The target is a fimbrial-type adhesion domain-containing protein from Lelliottia.

Target sequence: MSIKFISTTAVQWLSPPCTISVPSAVVDFGTLPITDFTTSDSATDWKEVKINLTECADVSEYDVTINATPDSENNLYIANEGTAEHLAVQAKMEIPTVMPAYDGVTIPVRLALKETISQTAFDFRIRNNGSGAATAGSVKSVITLVYTFK

Starting minibinder sequence: SEERRRRREELEELFLEFFEKYGNNKKFKKLFGELFKIYAKMAQDDEDDKELMKKFEKVLEKLIELFEKEEKQ

This is the structural model for those sequences.
Amino acid sequence: MSIKFISTTAVQWLSPPCTISVPSAVVDFGTLPITDFTTSDSATDWKEVKINLTECADVSEYDVTINATPDSENNLYIANEGTAEHLAVQAKMEIPTVMPAYDGVTIPVRLALKETISQTAFDFRIRNNGSGAATAGSVKSVITLVYTFK
Amino acid sequence: SEERRRRREELEELFLEFFEKYGNNKKFKKLFGELFKIYAKMAQDDEDDKELMKKFEKVLEKLIELFEKEEKQ
């Protein structure tokens, strides 16, 4: 019995004053035993995705918007588009501010005047969505991060 | 100021507790979104911002009022 998590980050912007790069756009949890997900509190450890912004010019603030399909049982989680039942992806922002991340949230990020670099980081984990014991199967989700410069 | 920082921390704690209980509720979604935008700005600011804290308090008051209205129906 195995669970595989695939998560991708898409980055887009209009008239970008920064260069955006994602060193690794896939979060792979490998194969996990289903017994790791038997209770409503069951979850993997967090895995971090860093998004680097470089060559910034005349940027003092930008927004990051999270777009994903919400889990049908808990809309603060991201739906599993794979076959395992009662599993979802949980997200949080780690950098610059630790806070929940969910479909449609917009998070402002500030840069100090004259700074040419910035970074955002998000943590992801697979968890029981609170609707019962998980079933064996795959875990797949696609998460889009939209960067809007001001 | 230490007193303004303590009040900010108390308001943030109240907001996060309320979000934990009612964040999944679609009736409050817009107000939660507004609060998180202000919270993120406050958390990134090393100095107290009186205007930002005032905005946070006002939106939080709206959220509480909406909750109380829903309970009295």

All structures and binding effects here are computed predictions rather than laboratory measurements.

## Trial 1: D45E

Q: Binder loop residue D45 forms a salt bridge with target R110. May I ask whether D45E is bad news for predicted binding?

A: No, neither good nor bad. The longer glutamate keeps the charge and the salt bridge, which probably explains the similar result. The starting design remains the template, the best design so far, on which each mutation is made.

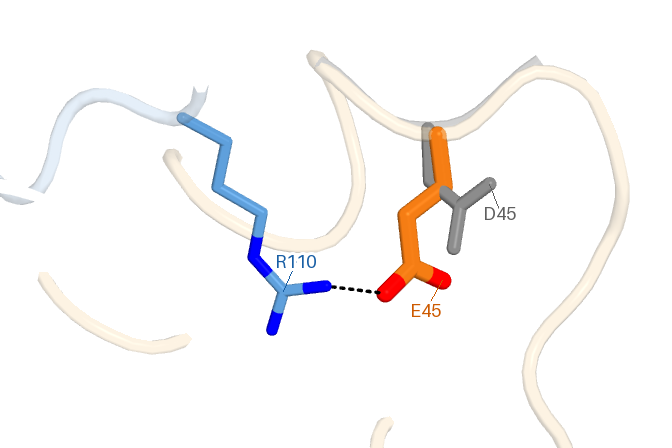
D45E beside target R110, with the old side chain gray, the new one orange and the target's residues blue. Here and below, any dashes link polar atoms that lie close in one sampled model; the discussion ignores those that don't recur across predictions.

## Trial 2: K37Y

Q: K37, on the binder's second helix, rests against target strand residues T106 and P108. Does K37Y render the binder less effective?

A: No, it is predicted to bind more effectively. Tyrosine keeps both contacts, lies against target D63 and hydrogen-bonds to D63 and K150. A ring tipped with a hydroxyl seems to suit this partly charged surface. K37Y joins the template.

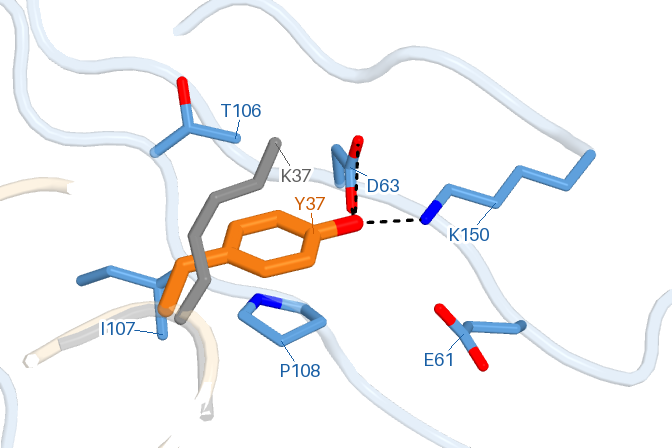
K37Y with target D63, T106, P108 and K150.

## Trial 3: Y37E

Q: Binder Y37 now touches target D63, T106, P108 and K150. Gain, loss or no change from Y37E?

A: A large predicted loss. Glutamate keeps only the P108 contact, and binder K41 loses its salt bridge to target E61. Removing the ring and placing negative charge near the target's D63 and E61 may both hurt. Y37 stays.

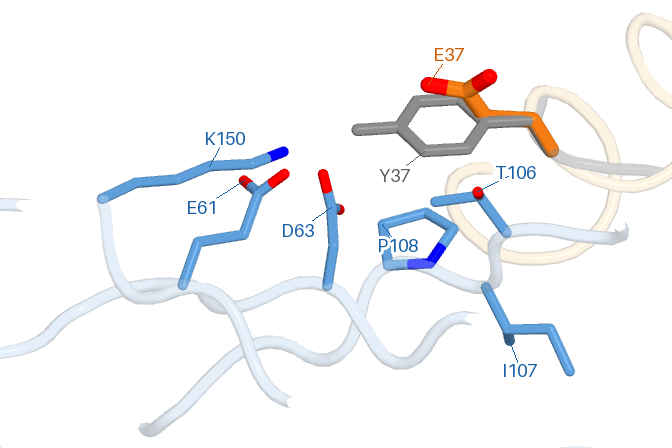
Y37E with target E61, D63, T106, P108 and K150.

## Trial 4: D45E with Y37 present

Q: Binder D45 still pairs with target R110. On this template, is D45E likely to make the binder stickier?

A: Yes, it is predicted to be stickier, and D45E is carried forward. The contacts do not explain why: E45 only grazes R110, and binder F36 loses touch with target Y102. Set beside trial 1, this suggests that a mutation's effect can depend on its background.

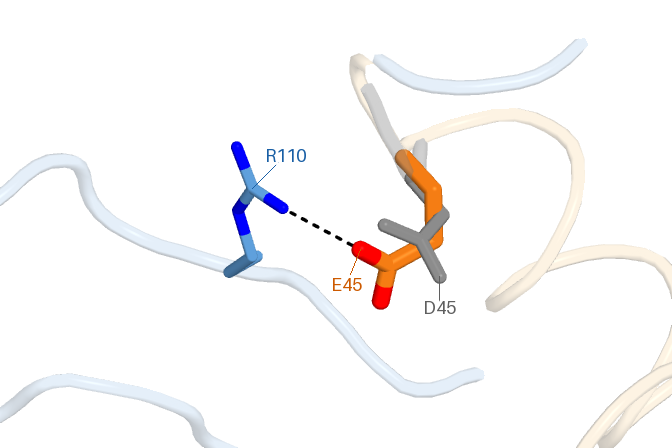
D45E beside target R110.

## Trial 5: F19L

Q: F19, on the binder's first helix, sits against target loop residues L76, P100 and Y102. Is F19L bad news for binding?

A: Yes, predicted binding is weaker. Leucine reaches L76 and P100 but not Y102, and contacts shift around binder N24, K26 and K29. The smaller side chain probably cannot span this hydrophobic patch. F19 is retained.

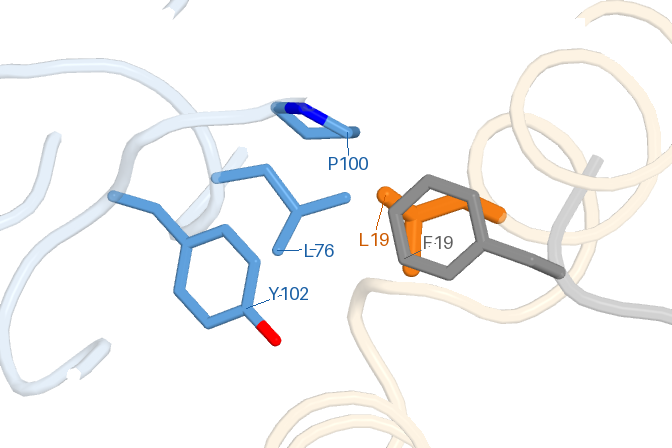
F19L with target L76, P100 and Y102.

## Trial 6: F36Y

Q: F36, on the binder's second helix, lies against target M99 and P100. Does F36Y make the binder less effective?

A: No, modelled binding improves, and F36Y enters the template. Tyrosine keeps both contacts, while binder N24 gains a hydrogen bond to the backbone of target E73. The added hydroxyl has no steady hydrogen-bond partner on the target, so the benefit may be indirect.

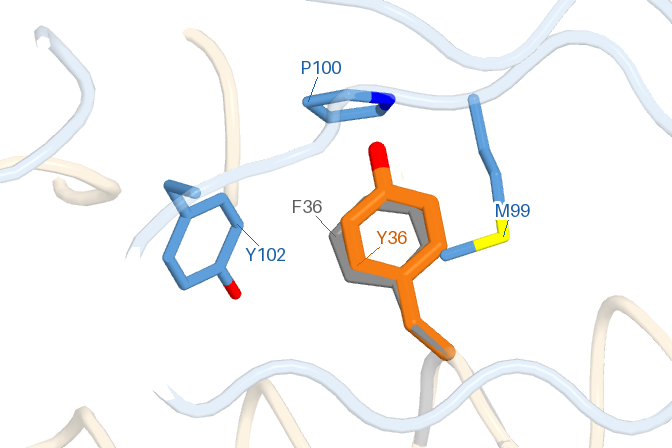
F36Y with target M99, P100 and Y102.

## Trial 7: F19M

Q: Binder F19 spans target L76, P100 and Y102. Gain, loss or no change from F19M?

A: A large computed loss. Methionine misses P100, and binder N24 loses hydrogen bonds to target N75. Like leucine, it covers only part of the patch, suggesting that the ring's shape matters as well as its hydrophobicity. The template keeps F19.

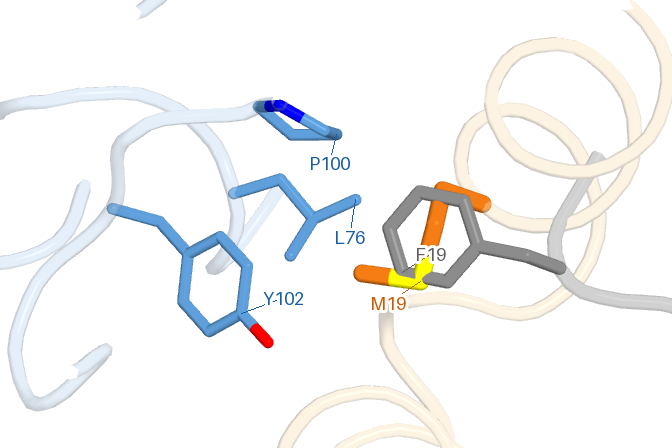
F19M with target L76, P100 and Y102.

## Trial 8: E20H

Q: E20, on the binder's first helix, has no lasting contact with the target. Is E20H likely to make the binder stickier?

A: No, it is expected to be far less sticky, so E20 stays. Histidine makes no lasting contact either. Binder K29 loses its salt bridge to target D103 amid other shifts, but the contacts offer no direct explanation.

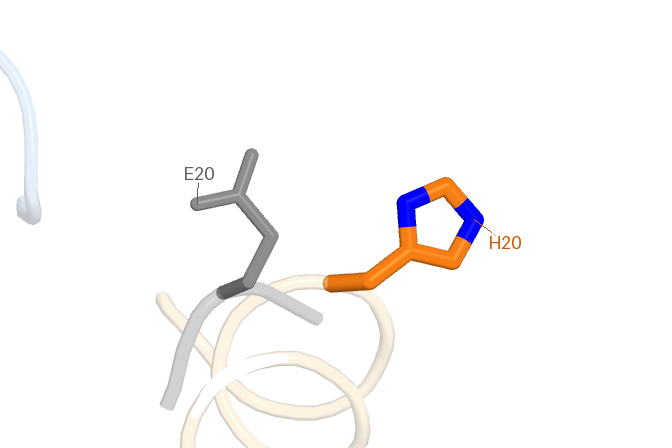
E20H, with the old binder laid onto the new pose and no target residue near enough to draw.

## Trial 9: K29R

Q: K29, on the binder's second helix, holds target D103 through a salt bridge and a hydrogen bond to its backbone. Might K29R be bad news for binding?

A: Yes, very bad news in the prediction. Arginine instead touches target N75 and Y102 and bonds to the N75 backbone, while binder N24 loses hydrogen bonds. Despite its matching charge, the bulkier tip apparently settles elsewhere. K29 remains.

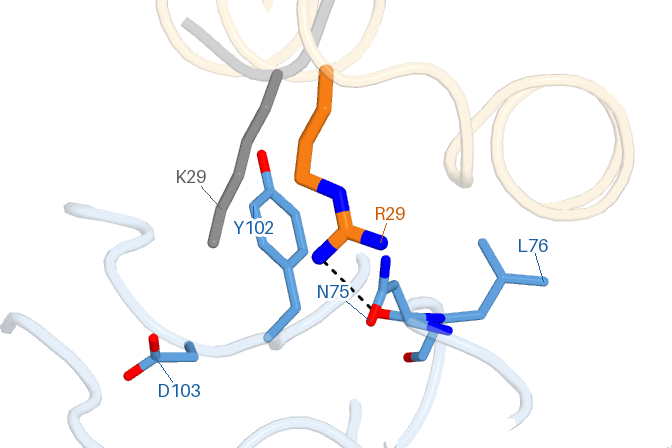
K29R with target N75, L76, Y102 and D103.

## Trial 10: N24S

Q: Binder loop residue N24 touches target N74 and hydrogen-bonds to N75 and the E73 backbone. Does N24S render the binder less effective?

A: Yes, predicted binding is much weaker. Of those contacts, only the bond from the binder's backbone to N75 survives, and binder K29 lets go of target D103. Serine is probably too short to replace the amide's network. N24 is kept.

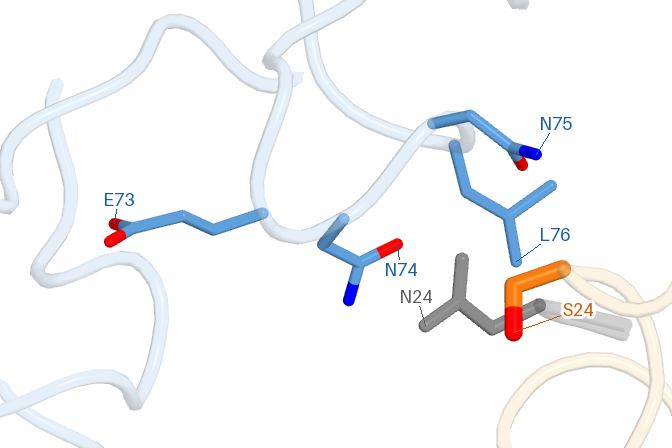
N24S with target E73, N74, N75 and L76.

## Trial 11: A40S

Q: A40, on the binder's second helix, nestles against target T97 and P108. Gain, loss or no change from A40S?

A: A large predicted loss. Serine keeps P108 but loses T97, and new contacts from binder Y36 do not compensate. A hydroxyl may be costly to bury in a spot that fits a methyl group. A40 stays.

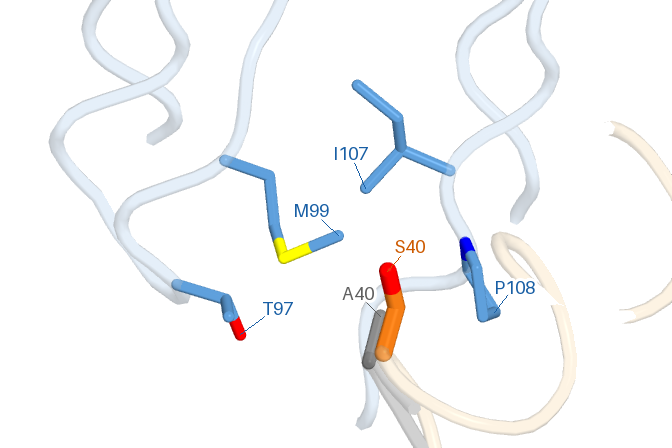
A40S with target T97, M99, I107 and P108.

## Trial 12: D46N

Q: Binder loop residue D46 only brushes target R110. Is D46N likely to make the binder stickier?

A: No, it is modelled as far less sticky. Asparagine has no steady target contact, and binder K29 loses its bonds to target D103. Negative charge near R110 may help at a distance, though the contacts leave the cause unclear. D46 is retained.

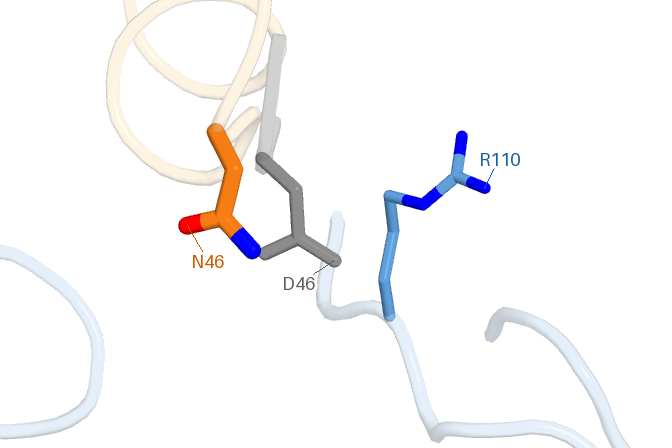
D46N beside target R110.

## Trial 13: Q44S

Q: Q44, ending the binder's second helix, touches target P96 and hydrogen-bonds to the backbone of P108 and R110. May I ask if Q44S is bad news for binding?

A: Yes, predicted binding falls sharply. Serine merely rests against R110, without those hydrogen bonds. Glutamine's length and amide seem necessary to reach the target strand's backbone. The template keeps Q44.

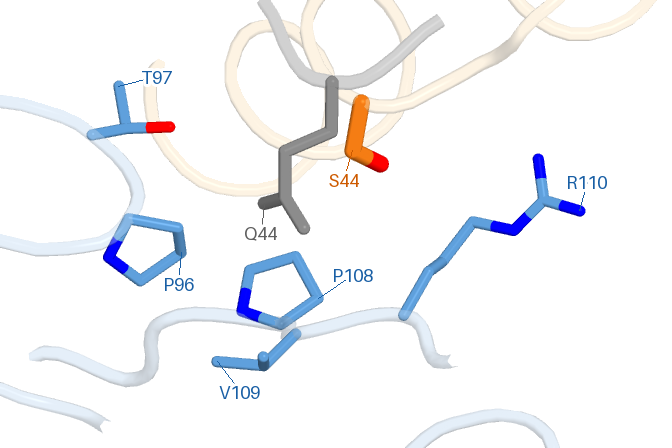
Q44S with target P96, P108, V109 and R110.

## Trial 14: K26L

Q: K26, early in the binder's second helix, leans on target N75. Does K26L leave the binder less effective?

A: Yes, it is predicted to bind far less effectively. Leucine hardly reaches N75, and binder K29 trades target D103 for N75, L76 and Y102. A branched hydrophobic residue may unsettle this polar region. K26 remains.

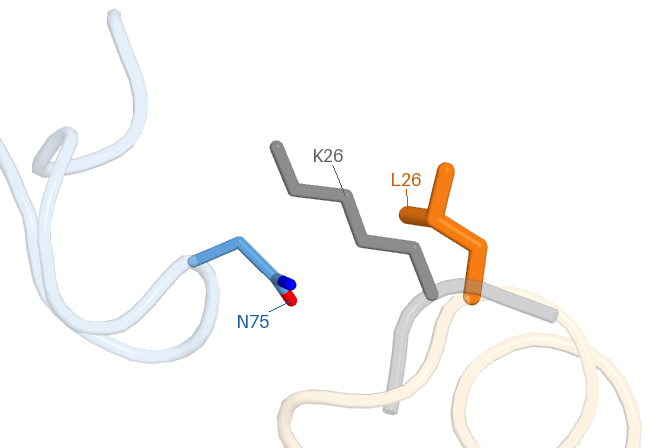
K26L beside target N75.

## Trial 15: Y37N

Q: Binder Y37 bonds to target D63 and K150 and covers T106 and P108. Gain, loss or no change from Y37N?

A: A large computed loss. Asparagine only skims T106, and binder N24 loses hydrogen bonds too. Although polar, asparagine is probably too short to reach tyrosine's partners. The mutation is dropped.

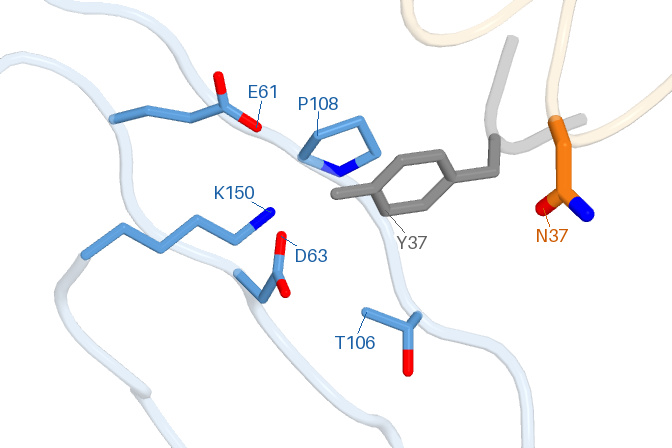
Y37N with target D63, T106, P108 and K150.

## Trial 16: Y37K

Q: Binder Y37, bonded to target D63 and K150, began as lysine. Is reverting with Y37K likely to make the binder stickier?

A: No, it is expected to be much less sticky. Lysine touches target T106 and P108 but makes neither hydrogen bond, and binder N24 loses contacts. This mirrors trial 2 and supports a role for tyrosine's hydrogen bonds. Y37 stays.

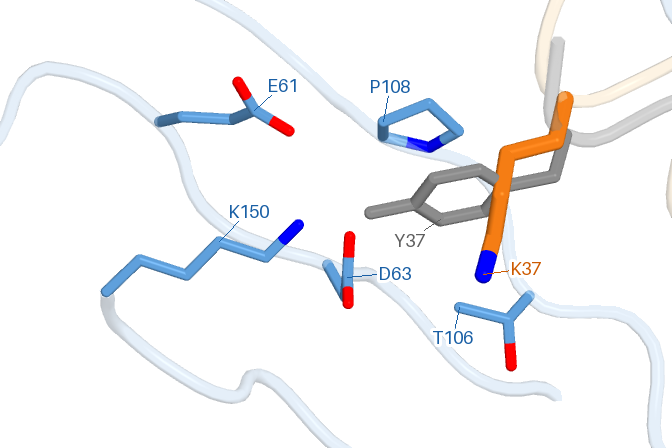
Y37K with target D63, T106, P108 and K150.

## Trial 17: A40V

Q: Binder A40 fits against target T97 and P108. Is A40V bad news for binding?

A: Yes, modelled binding is far worse. Valine retains only P108, and binder Y36 loses contact with target P100. Since polar serine and nonpolar valine both fare badly, limited space is the likely shared cause. A40 is kept.

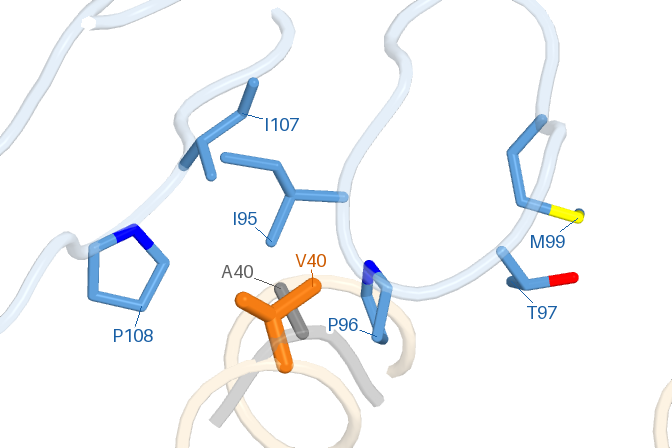
A40V with target P96, T97, M99 and P108.

## Trial 18: N24I

Q: Binder N24 engages the target loop from E73 to N75, largely through hydrogen bonds. Does N24I render the binder less effective?

A: Yes, far less effective in the prediction. Isoleucine lies against target L76 and P100 instead, while binder F19 loses target L76 and Y102. Its side chain cannot hydrogen-bond and may compete for F19's patch. The template is unchanged.

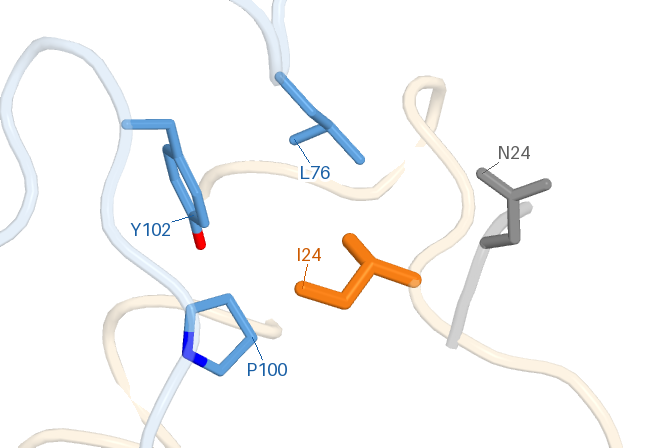
N24I with target L76, P100 and Y102, the old binder laid onto the new pose.

## The final design

The best design is the template from trial 6, carrying F36Y+K37Y+D45E. It is predicted to bind far better than the start, and its interface is modelled with confidence.

Final sequence: SEERRRRREELEELFLEFFEKYGNNKKFKKLFGELYYIYAKMAQEDEDDKELMKKFEKVLEKLIELFEKEEKQ

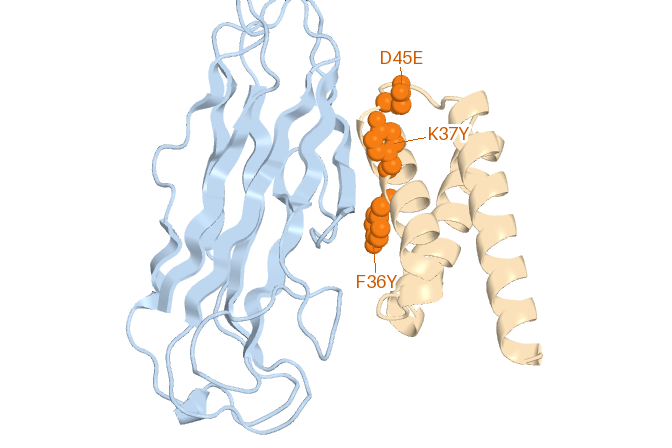
The final complex, with the target pale blue, the binder pale orange and the side chains of F36Y+K37Y+D45E as orange spheres.

## What this target wants

Along the target's strands, the predictions favor tyrosine at binder position 37, covering target T106 and P108 while bonding to D63 and K150. They also favor a small alanine at binder position 40 and a glutamine at 44 that reaches the target's backbone. Binder K41, never varied, pairs with target E61. Acidic binder residues at 45 and 46 are preferred near target R110, which pairs with E45 in the final model, although D45E helps in only one of its two trials.

Against the target's loops, the predictions favor aromatic binder residues: F19 on target L76, P100 and Y102, and Y36 on target M99 and P100. Beside these, they favor the amide of binder N24 at target E73 to N75, and binder lysines K26 and K29 at target N75 and D103, respectively.

They disfavor enlarging binder A40, shortening N24 or Q44, removing the rings at 19 or 37, and placing hydrophobic residues at 24 or 26. Even the charge-preserving K29R, or E20H and D46N at positions with little or no target contact, greatly weaken predicted binding.